Side-chain replacements in a minibinder against an N-acetyltransferase

The target was an N-acetyltransferase from Actinomycetota.

Target sequence: MSTDIHDNPGANRYEITDDGAPAGFAEYELSGDTIDFTHTEIDSAFGGRGLAKQLVAAALSDARRRHLAVLPHCTYVRKVIAEHPGEYLDLVPAAARAEFGLPAE

Starting binder sequence: SIMRIYMRFQMRVMRLHMRFQRNIMQTMERGESPETAMRMLRMEMNSYRNRLRDEQEDFRDDLEDEMDRRTGRGGHHRHRRRRQQ

A model of the two together, with the target as the first chain:
């Protein structure tokens, strides 16, 4: 019935459950005030439900709340940022955007 | 140097493996049903496999960039390959 997304700092990832069942995660590495998203995984049994987008959107929103700069080494996170630059592009340091194929502004 | 590129690769793979081991232990300690634990372990293994592939691709790209510099083909810039999900 419900989707839950939470940070699990012990495993360095945001996790998503779907009706209490673990469905996936977005892995990161923290360094100072920078969060580097490295891999996004949704179990195939939970595919096609939009969970990866919900997970990444929640993780990016939490990074903003925590005043973290984002490095999207994960290609899925990069895709979400590129599709919604008005919402997320400012999270990516301007000097790093070219590395990820993101617009300068 | 080629040696620095190789050592960086080895260190990154070592950290990836240690992260994988830590996450497996956390999964085993959660007390989940066998079915749930197996699903979580499958996701851990998929993540490890994908991350290792990315590290190997980065290593190859770093070596190619270094060989280009050594052969005097400067001025040609190759884009780093994108990581895959």
């Amino acid at each position: 019935m419900s989707t839950d997304i939470h940070d699990n700092p012990g495993a360095n990832r945001y996790e998503i459950t779907d009706d209490g069942a673990p469905a996936g995660f977005a892995e990161y590495e923290l360094s100072g005030d920078t969060i580097d998203f490295t891999h996004t995984e949704i179990d195939s049994a939970f595919g096609g439900r939009g969970l990866a987008k919900q997970l990444v959107a929640a993780a990016l929103s939490d990074a903003r709340r925590r005043h973290l700069a984002v490095l999207p080494h994960c290609t899925y996170v990069r895709k979400v940022i590129a599709e919604h630059p008005g919402e997320y592009l400012d999270l990516v340091p301007a000097a790093a955007r070219a590395e990820f194929g993101l617009p300068a502004e | 140097s080629i040696m620095r590129i190789y050592m960086r690769f080895q260190m990154r793979v070592m950290r990836l493996h240690m992260r994988f081991q830590r996450n497996i232990m956390q999964t085993m300690e959660r007390g989940e049903s066998p079915e749930t634990a197996m699903r979580m372990l499958r996701m851990e293994m998929n993540s490890y496999r994908n991350r290792l592939r990315d590290e190997q691709e980065d290593f190859r790209d770093d070596l190619e960039d270094e060989m280009d510099r050594r052969t005097g083909r400067g001025g040609h810039h190759r884009h780093r390959r994108r990581r895959q999900q």

All structures and binding effects described here were computed, and only experiments could confirm them.

1. The replacement S47A, in the binder's second helix, was predicted to be helpful. Ser47 had rested against the target's Phe25 and hydrogen-bonded to its Glu27. Alanine gave up that bond but touched both Phe25 and His39 of the target, which suggests that a small nonpolar side chain suited the space beside these rings. This mutant became the working design.

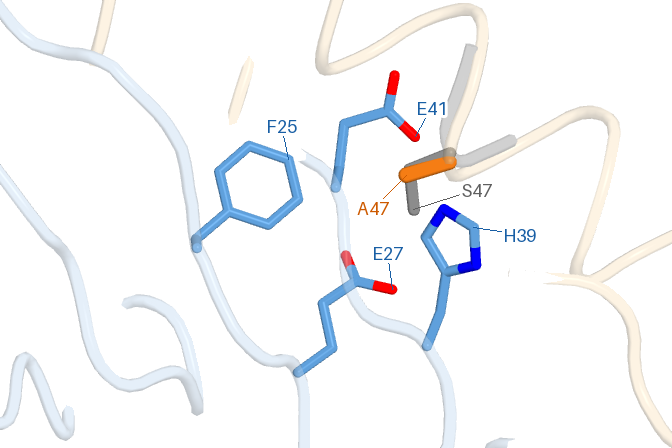
S47A, with the old side chain in gray, the new one in orange, and target residues Phe25, Glu27, His39 and Glu41 in blue. Dashes in these pictures mark polar contacts in a single prediction; the description keeps to bonds found in a majority of the models.

2. With R39L, earlier in the same helix, computed binding went down. Arg39 had lain against the target's Asp43 and Phe46 and donated a hydrogen bond to the backbone of its Pro22. Leucine reached only Pro22, and the binder's Met43 and Asn46 both lost contact with target Glu41. The cost may have come from this wider shift along the helix. Arg39 stayed.

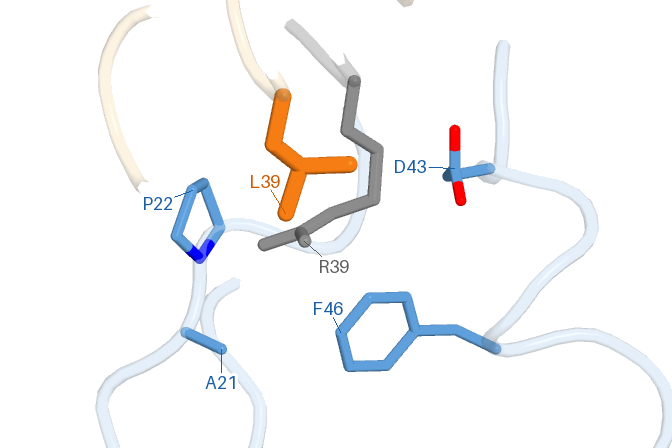
R39L beside target residues Pro22, Asp43 and Phe46.

3. The M43R mutant was expected to be a far weaker binder and was set aside. Met43, in the second helix, had stretched across the target's Ala23, Phe25, Glu41 and Asp43. With arginine there, no reliable bound arrangement emerged. Although acidic residues were nearby, burying a charged group against alanine and phenylalanine was probably too costly.

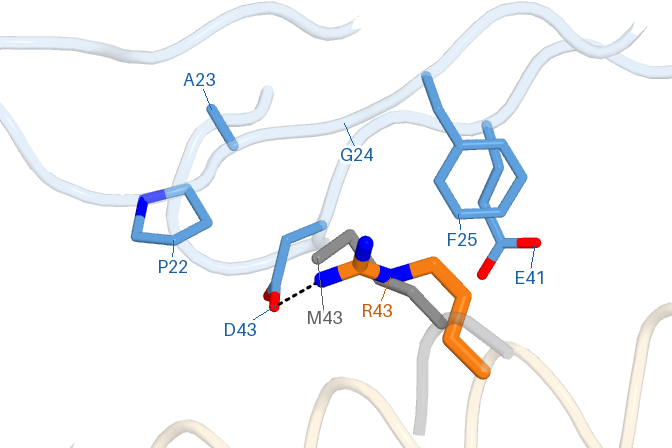
M43R among target residues Ala23, Phe25, Glu41 and Asp43.

4. R42N left computed binding about where it was. The binder's Arg42, also in the second helix, had formed a salt bridge with target Asp43, whereas asparagine found no lasting partner. The binder's Arg39 took up a salt bridge with the same aspartate, which may have offset any loss. The working design kept Arg42.

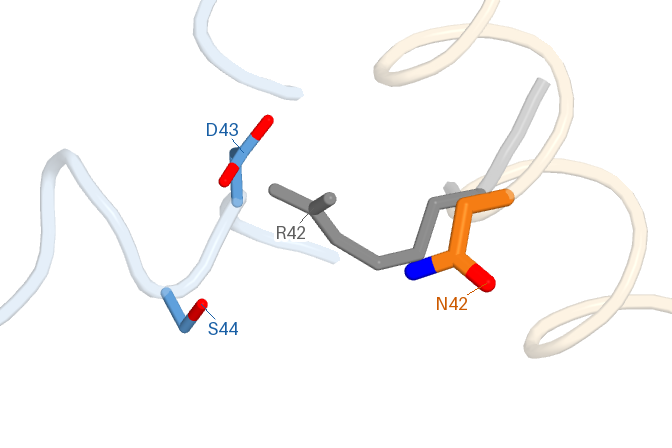
R42N near target residues Asp43 and Ser44.

5. A47I was predicted to be very harmful. The binder's Ala47 had fitted against the target's Phe25 and His39, but the isoleucine mutant could not be placed on the target with confidence. Isoleucine is larger and branches close to the backbone, so it probably needed more room than this close approach allowed. Alanine was retained.

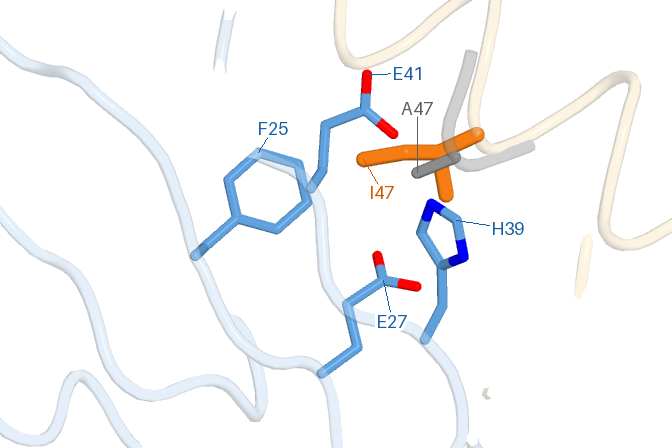
A47I laid onto the earlier design's pose, with target residues Phe25, Glu27, His39 and Glu41.

6. Further along the second helix, R51I was predicted to be harmless but brought no gain. In the working design, Arg51 had paired with target Glu29 and leaned on Thr38 and His39. Isoleucine lost the salt bridge but lay against the target's Glu27, Thr38 and His39, while the binder's Arg19 gained a salt bridge to Glu27. These contacts seem to have made an even trade, and the replacement was not adopted.

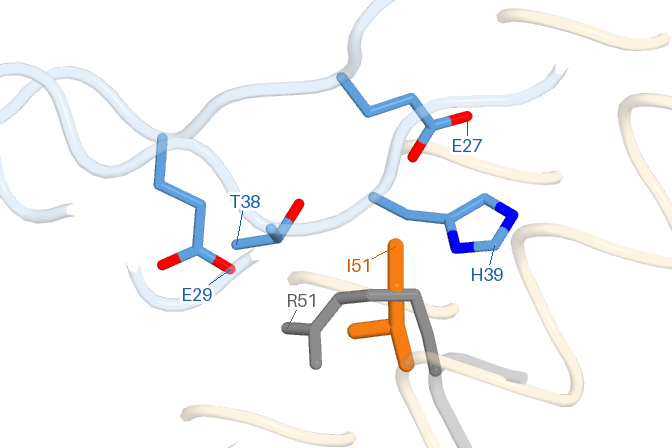
R51I with target residues Glu27, Glu29, Thr38 and His39.

7. N50K made computed binding go up. Asn50, in the second helix, had touched only the target's His39. Lysine preserved that contact and added a salt bridge to target Glu41, which lost its hydrogen bond to the binder's Asn46. A long chain ending in a positive charge can lie along a ring and still reach a carboxylate, which probably explains the gain. Lys50 joined Ala47 in the working design.

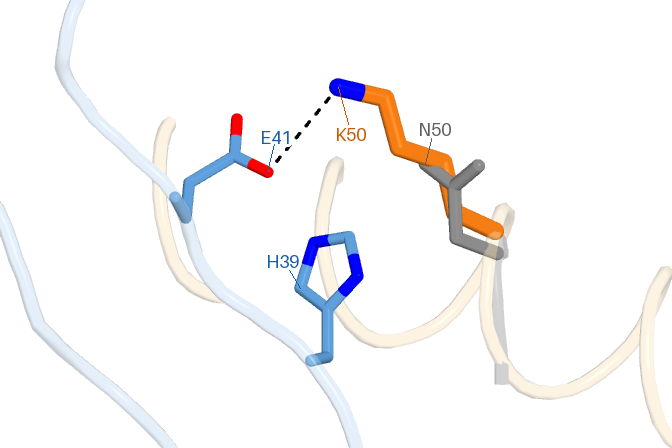
N50K next to target residues His39 and Glu41.

8. In the first helix, R19V sent computed binding sharply down. Arg19 had hydrogen-bonded to the target backbone at Asn12 and Tyr28, touched Glu27 and formed a salt bridge with Glu29. The mutant gave no trustworthy complex, so the loss of these contacts could not be separated from an effect of valine itself, whose branched side chain is poorly suited to helices. Arg19 remained.

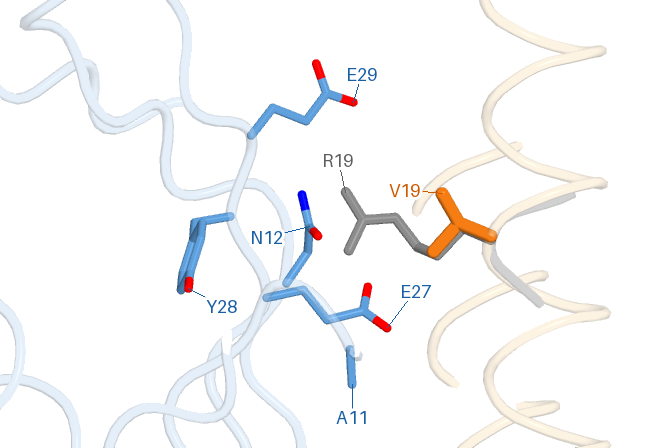
R19V facing target residues Asn12, Glu27, Tyr28 and Glu29.

9. The R39N mutant was expected to be a weaker binder and was not kept. Arg39 had been resting on the target's Asp43 and Phe46. Asparagine made no persistent contact, and the binder's Glu44 came away from target Phe25. Asparagine's low preference for the middle of a helix may have mattered as well as the missing contacts.

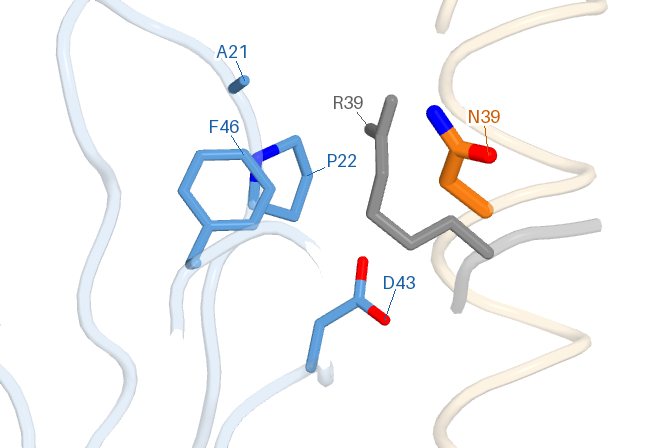
R39N alongside target residues Pro22, Asp43 and Phe46.

10. T36N, near the start of the second helix, was predicted to be helpful. Threonine and asparagine both sat against target Pro22, and the only new contact was between the binder's Met43 and target Gly24. The helix may have settled a little closer, but the contacts did not clearly explain the gain. Asn36 was carried forward with Ala47 and Lys50.

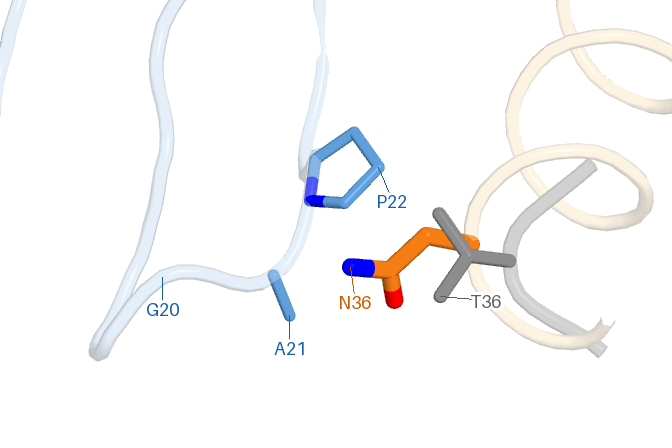
T36N by target residues Gly20, Ala21 and Pro22.

11. Computed binding held steady with R42A. Alanine removed the salt bridge from the binder's Arg42 to target Asp43 and made no stable contact of its own, while the binder's Arg39 newly touched target Pro22. A salt bridge exposed to water often contributes little, and that may have been the case here. The working design was unchanged.

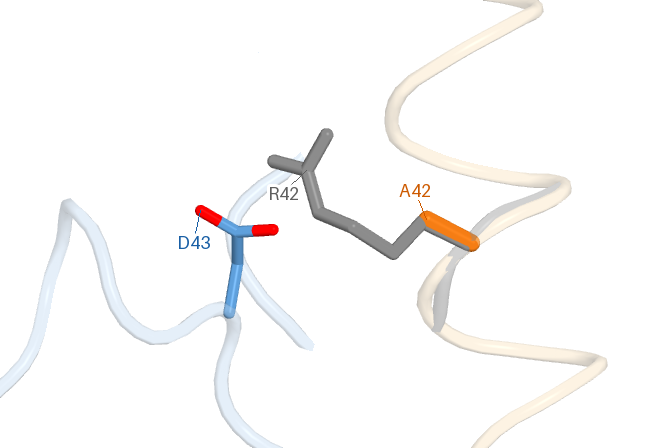
R42A opposite target residue Asp43.

12. R42K was predicted to be harmless, though no improvement. Lysine preserved the salt bridge that arginine had made with target Asp43. Since keeping the charge and removing it had given much the same result, binder position 42 appeared to carry little of the interface. Arginine was left in place.

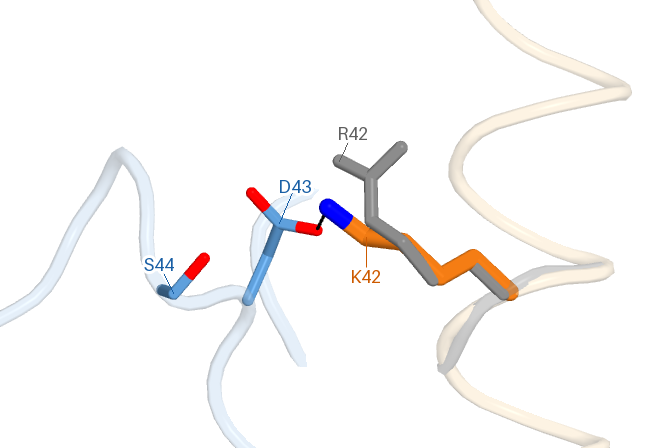
R42K with target residues Asp43 and Ser44.

13. With R51F, the design was expected to be a much weaker binder. Arg51 had by now formed a salt bridge with target Glu27, a hydrogen bond with Thr38 and a contact with His39. Phenylalanine touched the same residues without the polar bonds, and the binder's Lys50 lost its salt bridge to target Glu41. Because isoleucine had been tolerated earlier, lost charge alone was an unlikely cause; the rigid ring may have disturbed the neighboring lysine. Arg51 was kept.

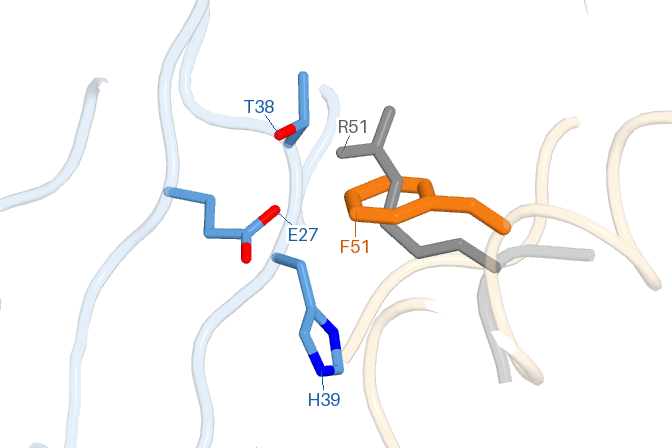
R51F against target residues Glu27, Thr38 and His39.

14. R19S made no appreciable difference to computed binding. Serine gave up arginine's bonds to the target's Asn12, Tyr28 and Glu29, and the binder's Arg22 lost its hold on target Ala11 and Asn12. The binder's Arg51, however, picked up a salt bridge to Glu29, perhaps compensating. Arg19's contacts thus looked dispensable in this design, pointing to valine itself as the earlier problem. Serine was not carried forward.

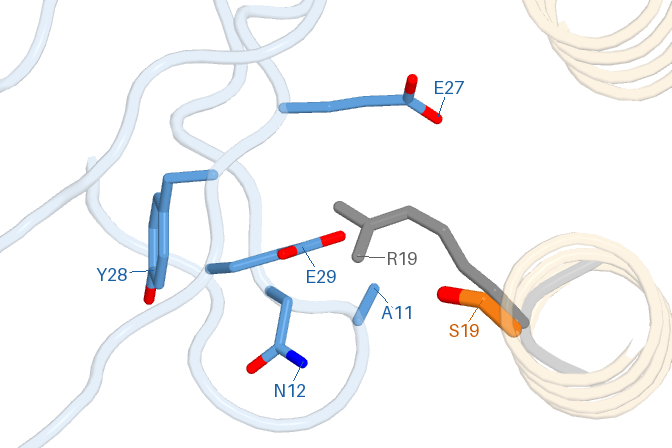
R19S near target residues Ala11, Asn12, Tyr28 and Glu29.

15. R30M, late in the first helix, was predicted to be strongly harmful. Arg30 had formed a salt bridge with target Glu15, despite lying near the like-charged target Arg13. Methionine made no lasting contact, and the binder's Glu44 stopped resting on the target's Arg13 and Phe25 and came close to its negatively charged Glu27. The salt bridge may therefore have helped position both helices. The working design retained Arg30.

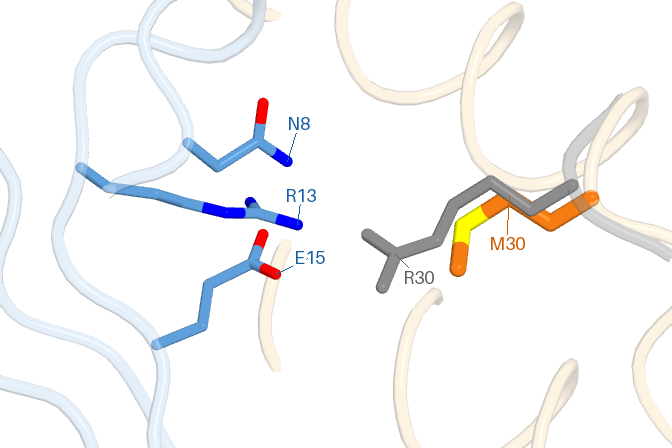
R30M beside target residues Asn8, Arg13 and Glu15.

16. After the replacement M43F, computed binding went down steeply. The binder's Met43 had spanned the target from Pro22 through Phe25 and across to Glu41 and Asp43. No dependable placement was found for the mutant. Together with the arginine result, this suggested that the site needed a side chain that was nonpolar, slim and flexible. Methionine stayed.

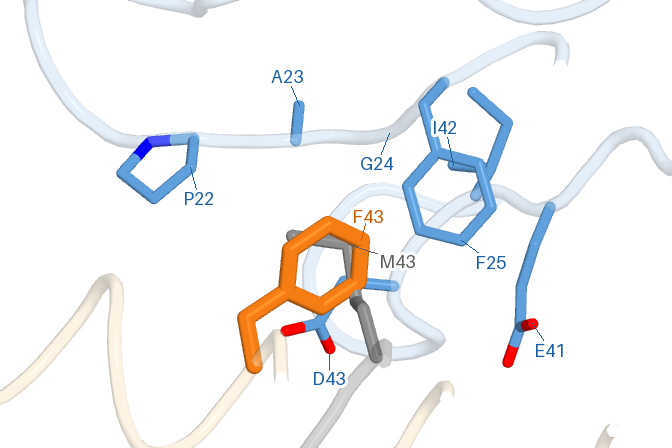
M43F among target residues Pro22, Ala23, Gly24, Phe25, Glu41 and Asp43.

17. The R39G mutant was expected to be neither a stronger nor a weaker binder. Arg39 had lain against the target's Phe46 and formed a salt bridge with its Asp43. Glycine only grazed Asp43, while the binder's Met40 gained a contact with target Phe25. The contacts did not explain why glycine was tolerated when leucine and asparagine, tried in earlier working designs, were not. The replacement was not taken up.

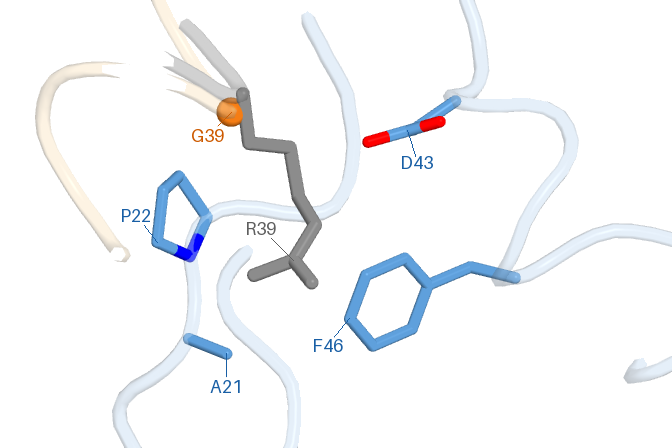
R39G with target residues Pro22, Asp43 and Phe46.

The best design of the series combined T36N, S47A and N50K. It had a confidently modelled interface and was expected to be a far stronger binder than the starting design.

Final binder sequence: SIMRIYMRFQMRVMRLHMRFQRNIMQTMERGESPENAMRMLRMEMNAYRKRLRDEQEDFRDDLEDEMDRRTGRGGHHRHRRRRQQ

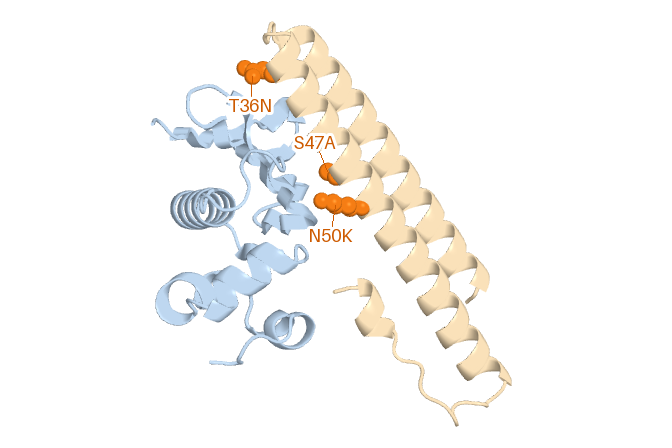
The whole final complex, with the target in pale blue, the binder in pale orange and the side chains that differ from the start as orange spheres.

For this target, the predictions favor a helix lying close against the strands that carry the target's Phe25, His39 and Glu41. On the binder, that means flexible, nonpolar methionine at position 43, small alanine at 47, and lysine at 50 to reach target Glu41. They also favor asparagine over threonine at 36, for unclear reasons, and arginine at 30 in the neighboring helix to pair with target Glu15.

Other salt bridges appear to matter less. Binder position 42 accepted asparagine, alanine and lysine, while 19 tolerated serine, 39 glycine and 51 isoleucine, although none of these improved on arginine in computed binding. The predictions argue against arginine or an aromatic ring at 43, branched bulk at 47, phenylalanine at 51, valine at 19, leucine or asparagine at 39, and exchanging the charge at 30 for methionine.